# Design review: a nanobody against the Spo0A C-terminal domain

The target is Sporulation initiation factor Spo0A C terminal, from unclassified Caudoviricetes.

Target sequence: MNNRDEIKQELIGLGFNVNSKGIAYFIDAIEYIKENTLEWETMTIYEFIAKKHNSTISRVERTMRFAIEPAIKNIQEKYRYYYKINTSKFLNLIRIQMI

Starting nanobody, numbered sequentially along the chain: QVQLVESGGGLVQAGGSLRLSCAASGFTVSSYMMWWYRQAPGKEREWVAAIAPGNGKTWYADSVKGRFTISRDNAKNTVYLQMNSLKPEDTAVYYCNVLIRRNSPYGTDYWGQGTQVTVSA

Predicted starting complex, target first:
């Protein structure tokens, strides 16, 4: 199983819809973070995804915001973070585990 | 005042190599994500390679992985695309691109004029 397949399975396990555009964008975001753990910001990740998919930063942000919704409860349980989860916070929780 | 100027294109036989250059002015290439795109006749423009700001991590489209290498020379403010093992399918106009968000949250895309690469069988 390649790295993208492993990421996809983890996201499905958290409750992401397997058929959504948003899961593909989160896979791209996580790959970006694995390669750039120290110097990234969420807007740069949105740029990376938007350019790869011939989209815009605002469309990518919206798509990812909607895609994370069914997974929020499982994310909170996995990271024991019981506060509001948005895209930026989730990506930061992933980054911290990679340390 | 942002300007991108591509060069290094030409005619080459299949299996050959070319190095494209993108000379940049008006911004520092190491501070922004830099992209190479290509557009073949009758097709949509597609990304080929990218290099991250700062650490310089690179990404490639599947069609060019292992054959193309993006790099940069910060002293010359220039980005390169080394293209090896060229195939006729690589025939296209190659463009470099930067999105600059300095004065806008969504930024402005800047493109060069492009440089023609033609790969003969």
């Amino acid at each position: 199983m390649n790295n993208r397949d492993e990421i996809k399975q983890e996201l499905i396990g958290l409750g992401f819809n397997v058929n959504s555009k948003g899961i593909a964008y989160f896979i791209d975001a996580i790959e970006y973070i694995k390669e750039n753990t120290l110097e990234w910001e969420t807007m740069t990740i949105y740029e990376f995804i938007a350019k790869k998919h011939n989209s815009t930063i605002s469309r990518v942000e919206r798509t990812m915001r909607f895609a994370i919704e069914p997974a929020i409860k499982n994310i909170q349980e996995k990271y024991r973070y019981y506060y509001k989860i948005n895209t930026s916070k989730f990506l930061n929780l992933i980054r911290i585990q990679m340390i | 005042q942002v300007q991108l100027v591509e060069s290094g294109g030409g005619l080459v036989q299949a299996g050959g190599s070319l190095r494209l250059s993108c000379a940049a002015s008006g911004f520092t290439v190491s501070s922004y994500m830099m992209w190479w795109y290509r557009q073949a006749p009758g097709k949509e423009r597609e990304w080929v390679a990218a290099i991250a700001p700062g650490n310089g991590k690179t990404w490639y489209a599947d069609s060019v992985k292992g054959r193309f290498t993006i790099s940069r020379d910060n002293a010359k403010n220039t980005v390169y695309l080394q293209m090896n093992s060229l195939k006729p399918e690589d025939t296209a106009v190659y463009y470099c691109n930067v999105l600059i968000r300095r004065n806008s949250p969504y930024g402005t895309d800047y493109w060069g004029q492009g440089t023609q690469v033609t790969v003969s069988a």

Every structure and every effect on binding described here is a computed prediction, not a measurement.

## 1. Y106->L

The binder's Y106, in CDR3, rests against the target's S58. With Y106->L, predicted affinity appears lower than that of the incumbent, the best design so far, which at this point is the starting nanobody.

Leucine only grazes S58, probably because it lacks the ring's reach. Elsewhere, the binder's N55 gains a backbone hydrogen bond with the target's E39, and framework residue Y37 loses its hydrogen bond to the backbone of the target's K51.

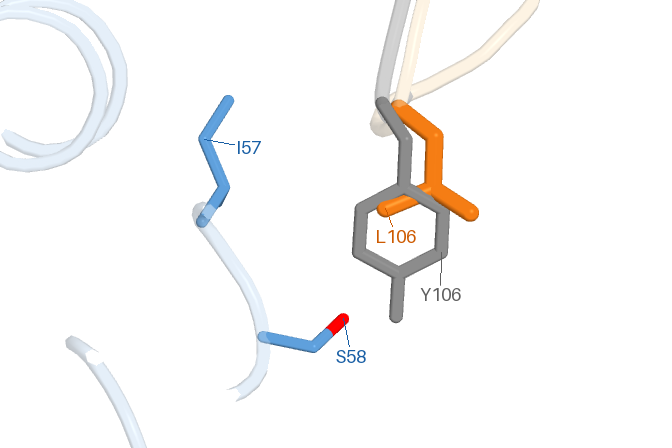
Y106->L near the target's I57 and S58, with the old side chain in gray, the new one in orange and target residues in blue. Each close-up shows one of several predicted models, with close polar atoms joined by dashes; some don't hold up in repeat predictions, and the text doesn't count them.

## 2. R101->Y

R101, in CDR3, lies against the target's M43, hydrogen-bonds to T44 and forms a salt bridge with E47. For R101->Y, the predicted direction of binding is sharply downward.

The candidate cannot be placed reliably on the target, so its contacts are unknown. Tyrosine has neither arginine's positive charge nor its flexibility, and both plausibly matter beside an acidic helix surface.

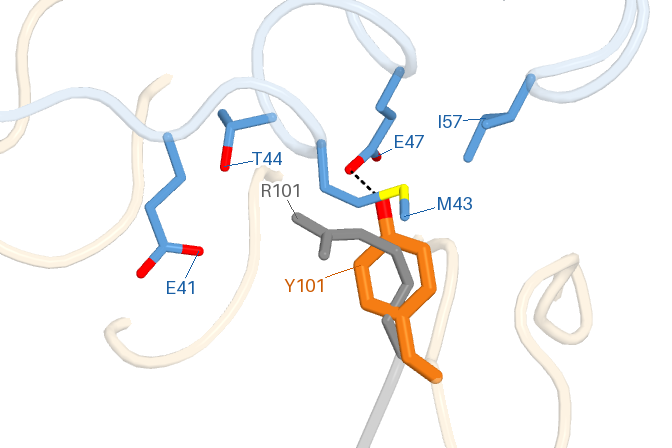
R101->Y with the target's E41, M43, T44, E47 and I57.

## 3. M33->V

The binder's M33, in CDR1, sits against the target's Y32 and F48, both aromatic residues in helices. M33->V yields a binder predicted to grip the target less firmly than the incumbent.

No trustworthy bound structure emerges. Valine is still hydrophobic, but it is short and branches next to the backbone, so it may fail to reach the surface that methionine covers.

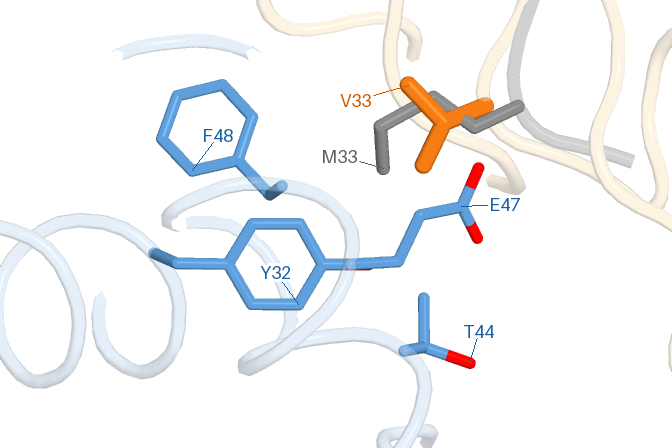
M33->V with the target's Y32, T44, E47 and F48.

## 4. M33->E

This candidate puts an acid in place of the same methionine, which touches the target's Y32 and F48. With M33->E present, the binder's hold is expected to loosen greatly.

Again the binding arrangement is uncertain. Glutamate has roughly methionine's length, but it would bring a negative charge against aromatic rings and close to the target's E47, a likely double penalty.

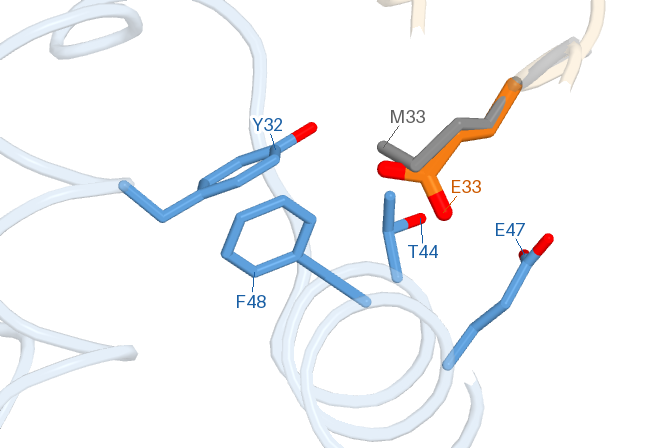
M33->E laid onto the earlier design's pose, with the target's Y32, T44, E47 and F48.

## 5. L99->D

L99, in CDR3, leans on the side chain of the target's E47. As for L99->D, predicted binding suffers badly.

The modelled complex is too uncertain to read contacts from. The simplest inference is repulsion between the new aspartate and E47, which the nearby positive charge of the target's K51 does not offset.

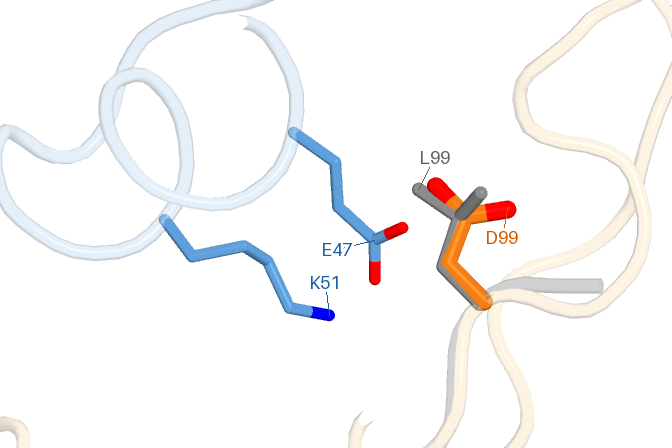
L99->D laid onto the earlier design's pose, with the target's E47 and K51.

## 6. N97->S

N97, in CDR3, hydrogen-bonds to the target's K51. The takeaway for N97->S is that predicted binding holds about steady, and the incumbent stays.

Serine keeps the bond to K51, which suggests that its hydroxyl can stand in for the amide in this setting. The binder's R45 gains a backbone hydrogen bond with the target's N54, and R101 comes against the target's I57, without a clear net benefit.

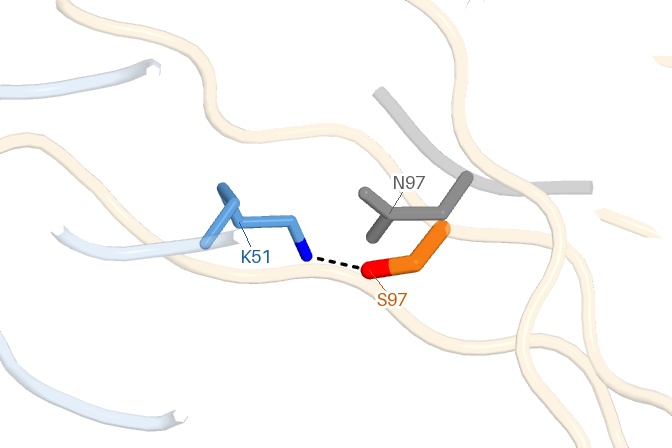
N97->S with the target's K51.

## 7. L99->F

Here an aromatic ring replaces the binder's L99, the leucine lying against the target's E47. The L99->F variant's predicted affinity appears far lower than the incumbent's.

It finds no dependable position on the target. Phenylalanine may be too bulky for the space beside E47 and K51, and it offers these charged residues no conventional hydrogen-bonding partner.

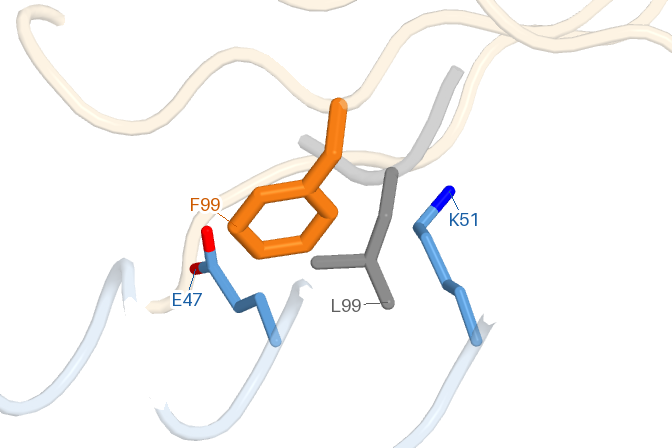
L99->F with the target's E47 and K51.

## 8. D109->Q

D109, in CDR3, makes a salt bridge with the target's K51. For D109->Q, computed binding heads steeply downward.

How this candidate would sit on the target is unresolved. Glutamine can form hydrogen bonds, but it is neutral and longer than aspartate. The result suggests that K51 needs a countercharge here, although the added length could also contribute.

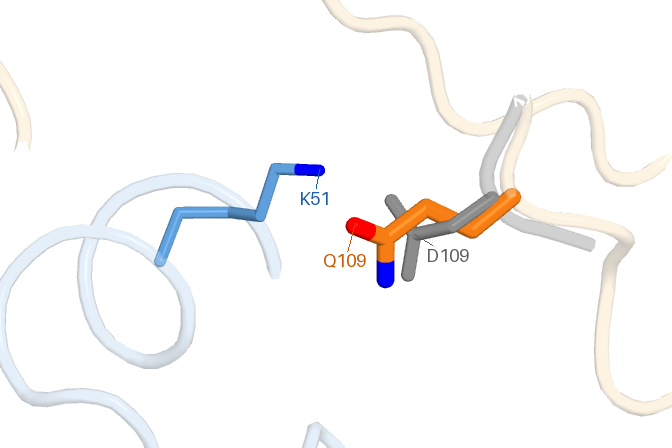
D109->Q laid onto the earlier design's pose, with the target's K51.

## 9. M33->L

The binder's M33, in contact with the target's Y32 and F48, becomes leucine. M33->L yields a binder predicted to grip the target much more firmly, and it becomes the incumbent.

Leucine keeps F48, leaves Y32, and settles against the target's T44 and E47. It reaches farther than valine and is less flexible than methionine, which probably gives a snugger fit along this helix. In CDR3, R101 gains a salt bridge with the target's E41, and Y106 meets the target's M43. The binder's Y37 loses its bond to the target's K51 backbone, so that bond seems dispensable.

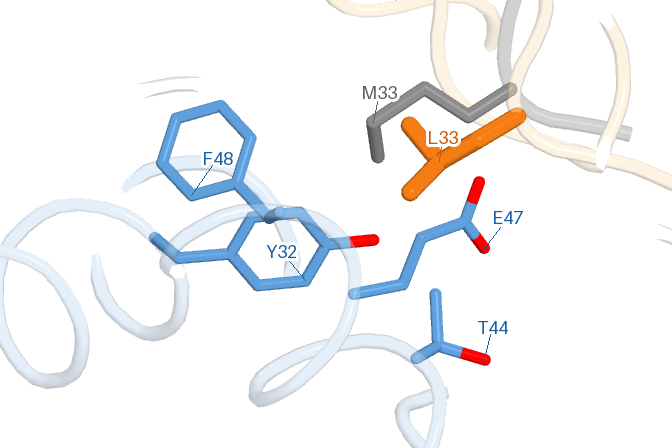
M33->L with the target's Y32, T44, E47 and F48.

## 10. L33->F

The incumbent's L33 nestles against the target's T44, E47 and F48. With L33->F in place, the binder's hold is predicted to loosen.

Phenylalanine keeps those contacts and adds the target's Y32, and the binder's Y37 regains its bond to the target's K51 backbone. However, N55 in CDR2 loses its hydrogen bond to the backbone of the target's E35. The larger ring may shift the neighboring loop, so that touching more of the target does not mean fitting it better.

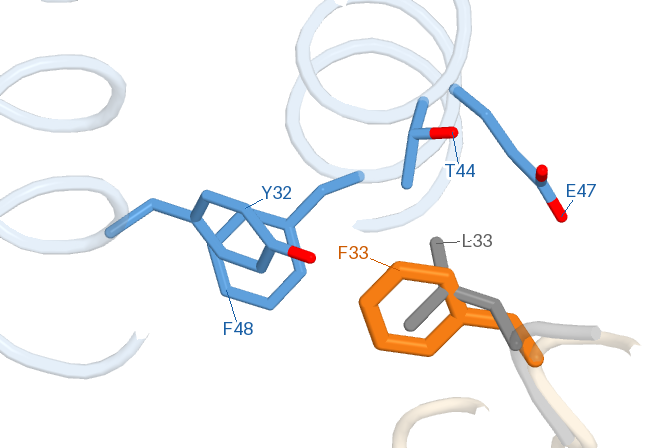
L33->F with the target's Y32, T44, E47 and F48.

## 11. L99->A

In the L33 incumbent, the binder's L99 still lies against the target's E47. On the matter of L99->A, predicted binding is essentially unaffected, and the substitution is not kept.

Alanine only brushes the target's E47 and K51, while the binder's R101 picks up the salt bridge to E47 seen in the starting design. Either leucine's hydrophobic bulk contributes little on this charged surface, or the salt bridge makes up for its loss.

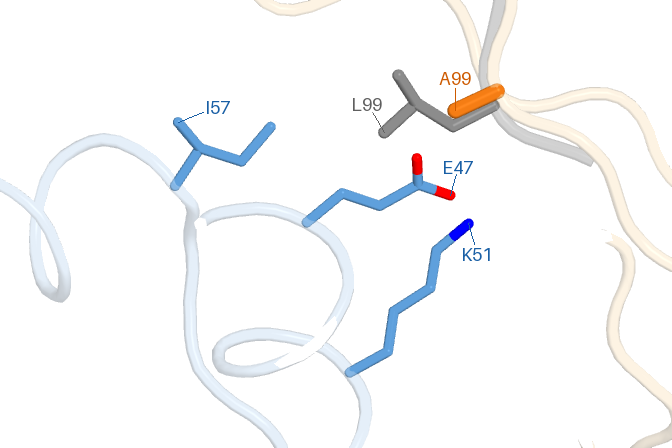
L99->A with the target's E47, K51 and I57.

## 12. N97->S

Serine is now tested alongside L33, again replacing the asparagine that hydrogen-bonds to the target's K51. The takeaway for N97->S this time is that predicted binding deteriorates.

Serine still bonds to K51, but the binder's W35 loses a hydrogen bond to the target's E47 and moves against the target's K52. The binder's Y37 and R45 gain backbone hydrogen bonds with the target's K51 and N54, respectively. The shorter side chain may draw the binder into a less favorable seating. A substitution that is neutral in one background can carry a cost in another.

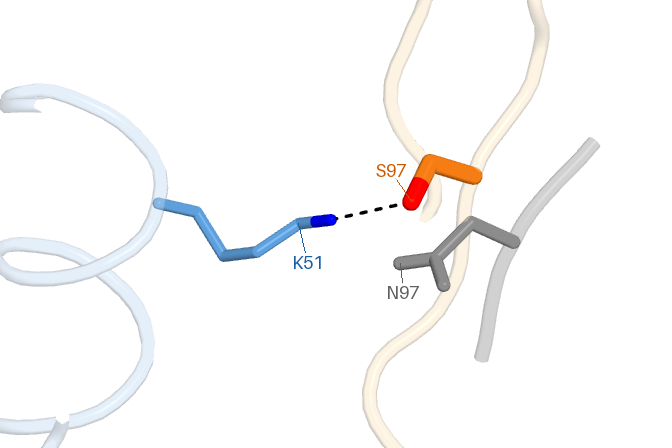
N97->S in the L33 background, with the target's K51.

## 13. L99->N

An amide replaces the binder's L99, whose contact is with the target's E47. The L99->N variant's predicted affinity appears higher than the incumbent's, so it takes over, carrying both L33 and N99.

Asparagine stays against E47, and the binder's R101 forms its salt bridge with that same glutamate. Alanine also allowed this bridge without a gain, so the bridge alone is unlikely to explain the result. Asparagine plausibly fills the space with a polar group suited to charged surroundings, while avoiding aspartate's charge and phenylalanine's bulk.

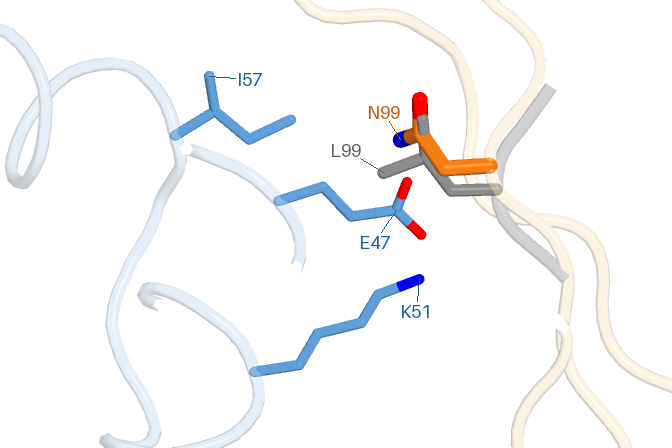
L99->N with the target's E47, K51 and I57.

## 14. A52->S

The binder's A52, in CDR2, makes only glancing contact with the target's Y32 and N36. For A52->S, the prediction shows no clear movement in either direction, and alanine stays.

Serine presses against Y32 and hydrogen-bonds to N36, but the binder's D109 ends up near the like charge of the target's E47. That repulsion, or the cost of stripping water from the hydroxyl, may cancel the new bond.

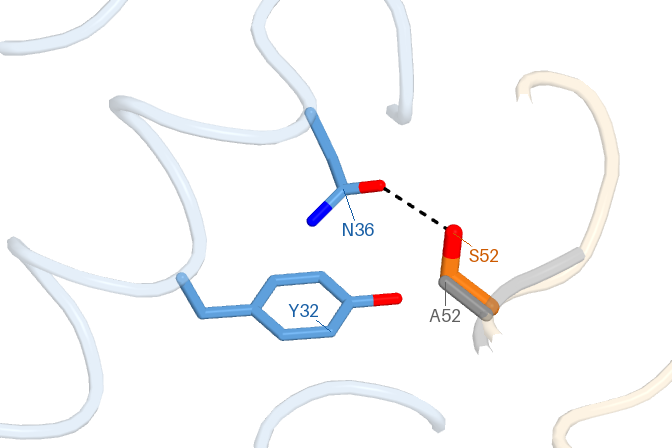
A52->S with the target's Y32 and N36.

## 15. Y106->L

In the current incumbent, the binder's Y106 spreads across the target's M43, I57 and S58 and hydrogen-bonds to E61. Y106->L yields a binder expected to grip the target less firmly.

Leucine retains only the contact with I57. It has no hydroxyl to offer E61 and covers less surface, which probably accounts for the drop. Tyrosine is thus preferred to leucine in both backgrounds tested.

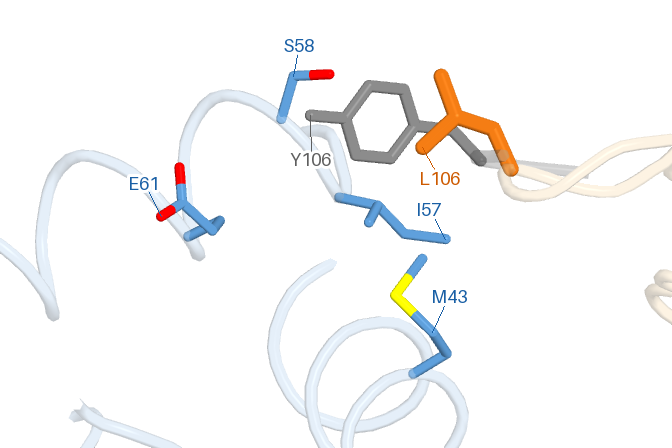
Y106->L with the target's M43, I57, S58 and E61.

## 16. L33->H

Histidine takes the place of the binder's L33, which lies along the target's T44, E47 and F48. With L33->H present, the modelled hold loosens greatly.

Histidine hydrogen-bonds to the target's Y32 and E47 and touches Y32 and F48, but gives up T44. The binder's R101 loses its salt bridge to E47, while its W35 and Y37 gain contacts with the target's K52 and K51, respectively. The new hydrogen bonds apparently do not repay the loss of a well-fitted nonpolar side chain and the salt bridge.

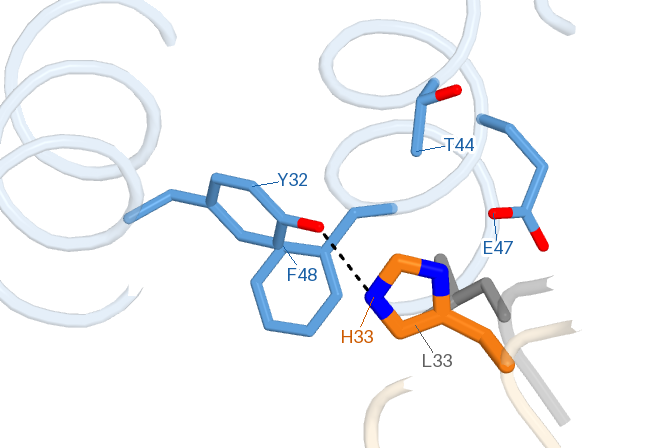
L33->H with the target's Y32, T44, E47 and F48.

## 17. A52->L

A larger hydrophobic side chain replaces the binder's A52, which just skims the target's Y32 and N36. As for A52->L, predicted binding suffers.

Leucine makes fuller contact with both residues, but the binder's W59, also in CDR2, loses its contact with the target's Y32. Leucine probably crowds the tryptophan away. Since serine is tolerated, the position seems to have room only for something small.

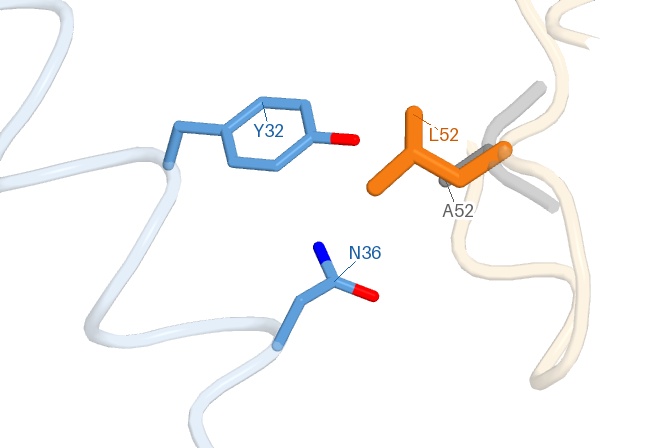
A52->L with the target's Y32 and N36.

## 18. L33->P

Proline replaces the binder's L33, the CDR1 contact for the target's T44, E47 and F48. The takeaway for L33->P is that predicted binding deteriorates sharply.

Proline keeps E47 and F48 but no longer reaches T44. In CDR2, N55 loses its hydrogen bonds to the target's N36 and E35 backbone, and K57 no longer lies against that glutamate. Proline's constrained backbone may distort CDR1 and disturb the adjacent loop.

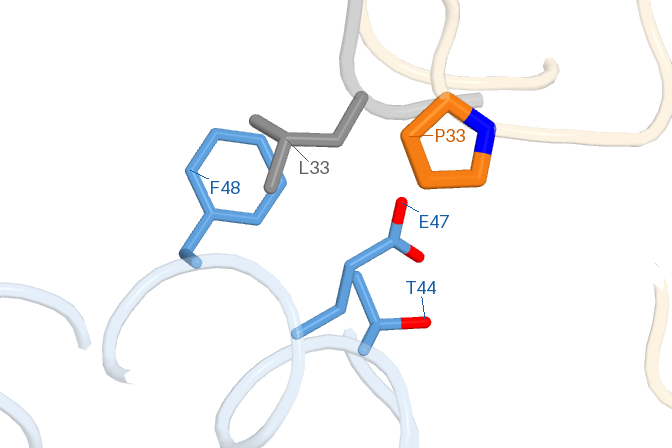
L33->P with the target's T44, E47 and F48.

## The resulting design

The best design is the candidate from section 13, with M33->L + L99->N. It is predicted to bind far better than the starting nanobody, and its modelled interface is moderately confident.

Final sequence: QVQLVESGGGLVQAGGSLRLSCAASGFTVSSYLMWWYRQAPGKEREWVAAIAPGNGKTWYADSVKGRFTISRDNAKNTVYLQMNSLKPEDTAVYYCNVNIRRNSPYGTDYWGQGTQVTVSA

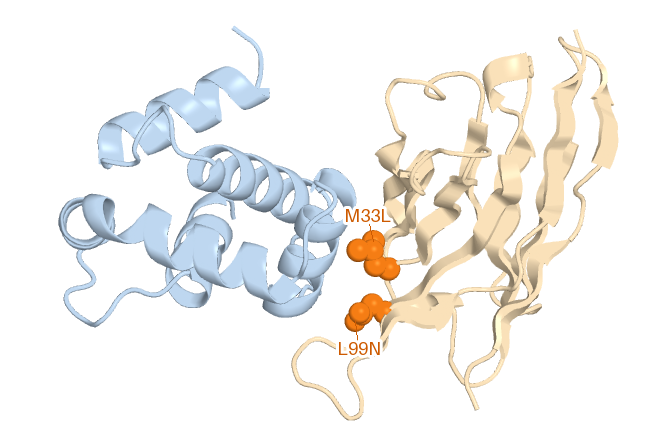
The whole final complex, with the target in pale blue, the binder in pale orange and the side chains that differ from the start as orange spheres.

## What this target wants from a binder

The predictions favor a medium-sized aliphatic side chain at binder position 33, against the target's T44, E47 and F48. Leucine does best. Methionine, valine and phenylalanine fall short, and glutamate, histidine and proline fare very poorly.

Around the target's E47 and K51, they favor matched charges and neutral amides from CDR3: R101 to pair with E47, D109 to pair with K51, N97 to hydrogen-bond to K51, and N99 beside E47. Position 99 tolerates alanine, but aspartate and phenylalanine are best avoided there. Tyrosine at 106 covers the target's M43, I57 and S58 and reaches E61, while position 52 is best kept small.

The rest of the modelled interface was never varied, so its importance is untested. The binder's W35 meets the target's E47, F48 and K51, its W59 meets Y32 and F48, and its framework W47 meets K52. The binder's N55 and K57 hold the target's E35, with N55 also bonding to N36. Overall, the predictions favor side chains that fit while preserving neighboring interactions, and extra bulk or a new hydrogen bond is not enough by itself.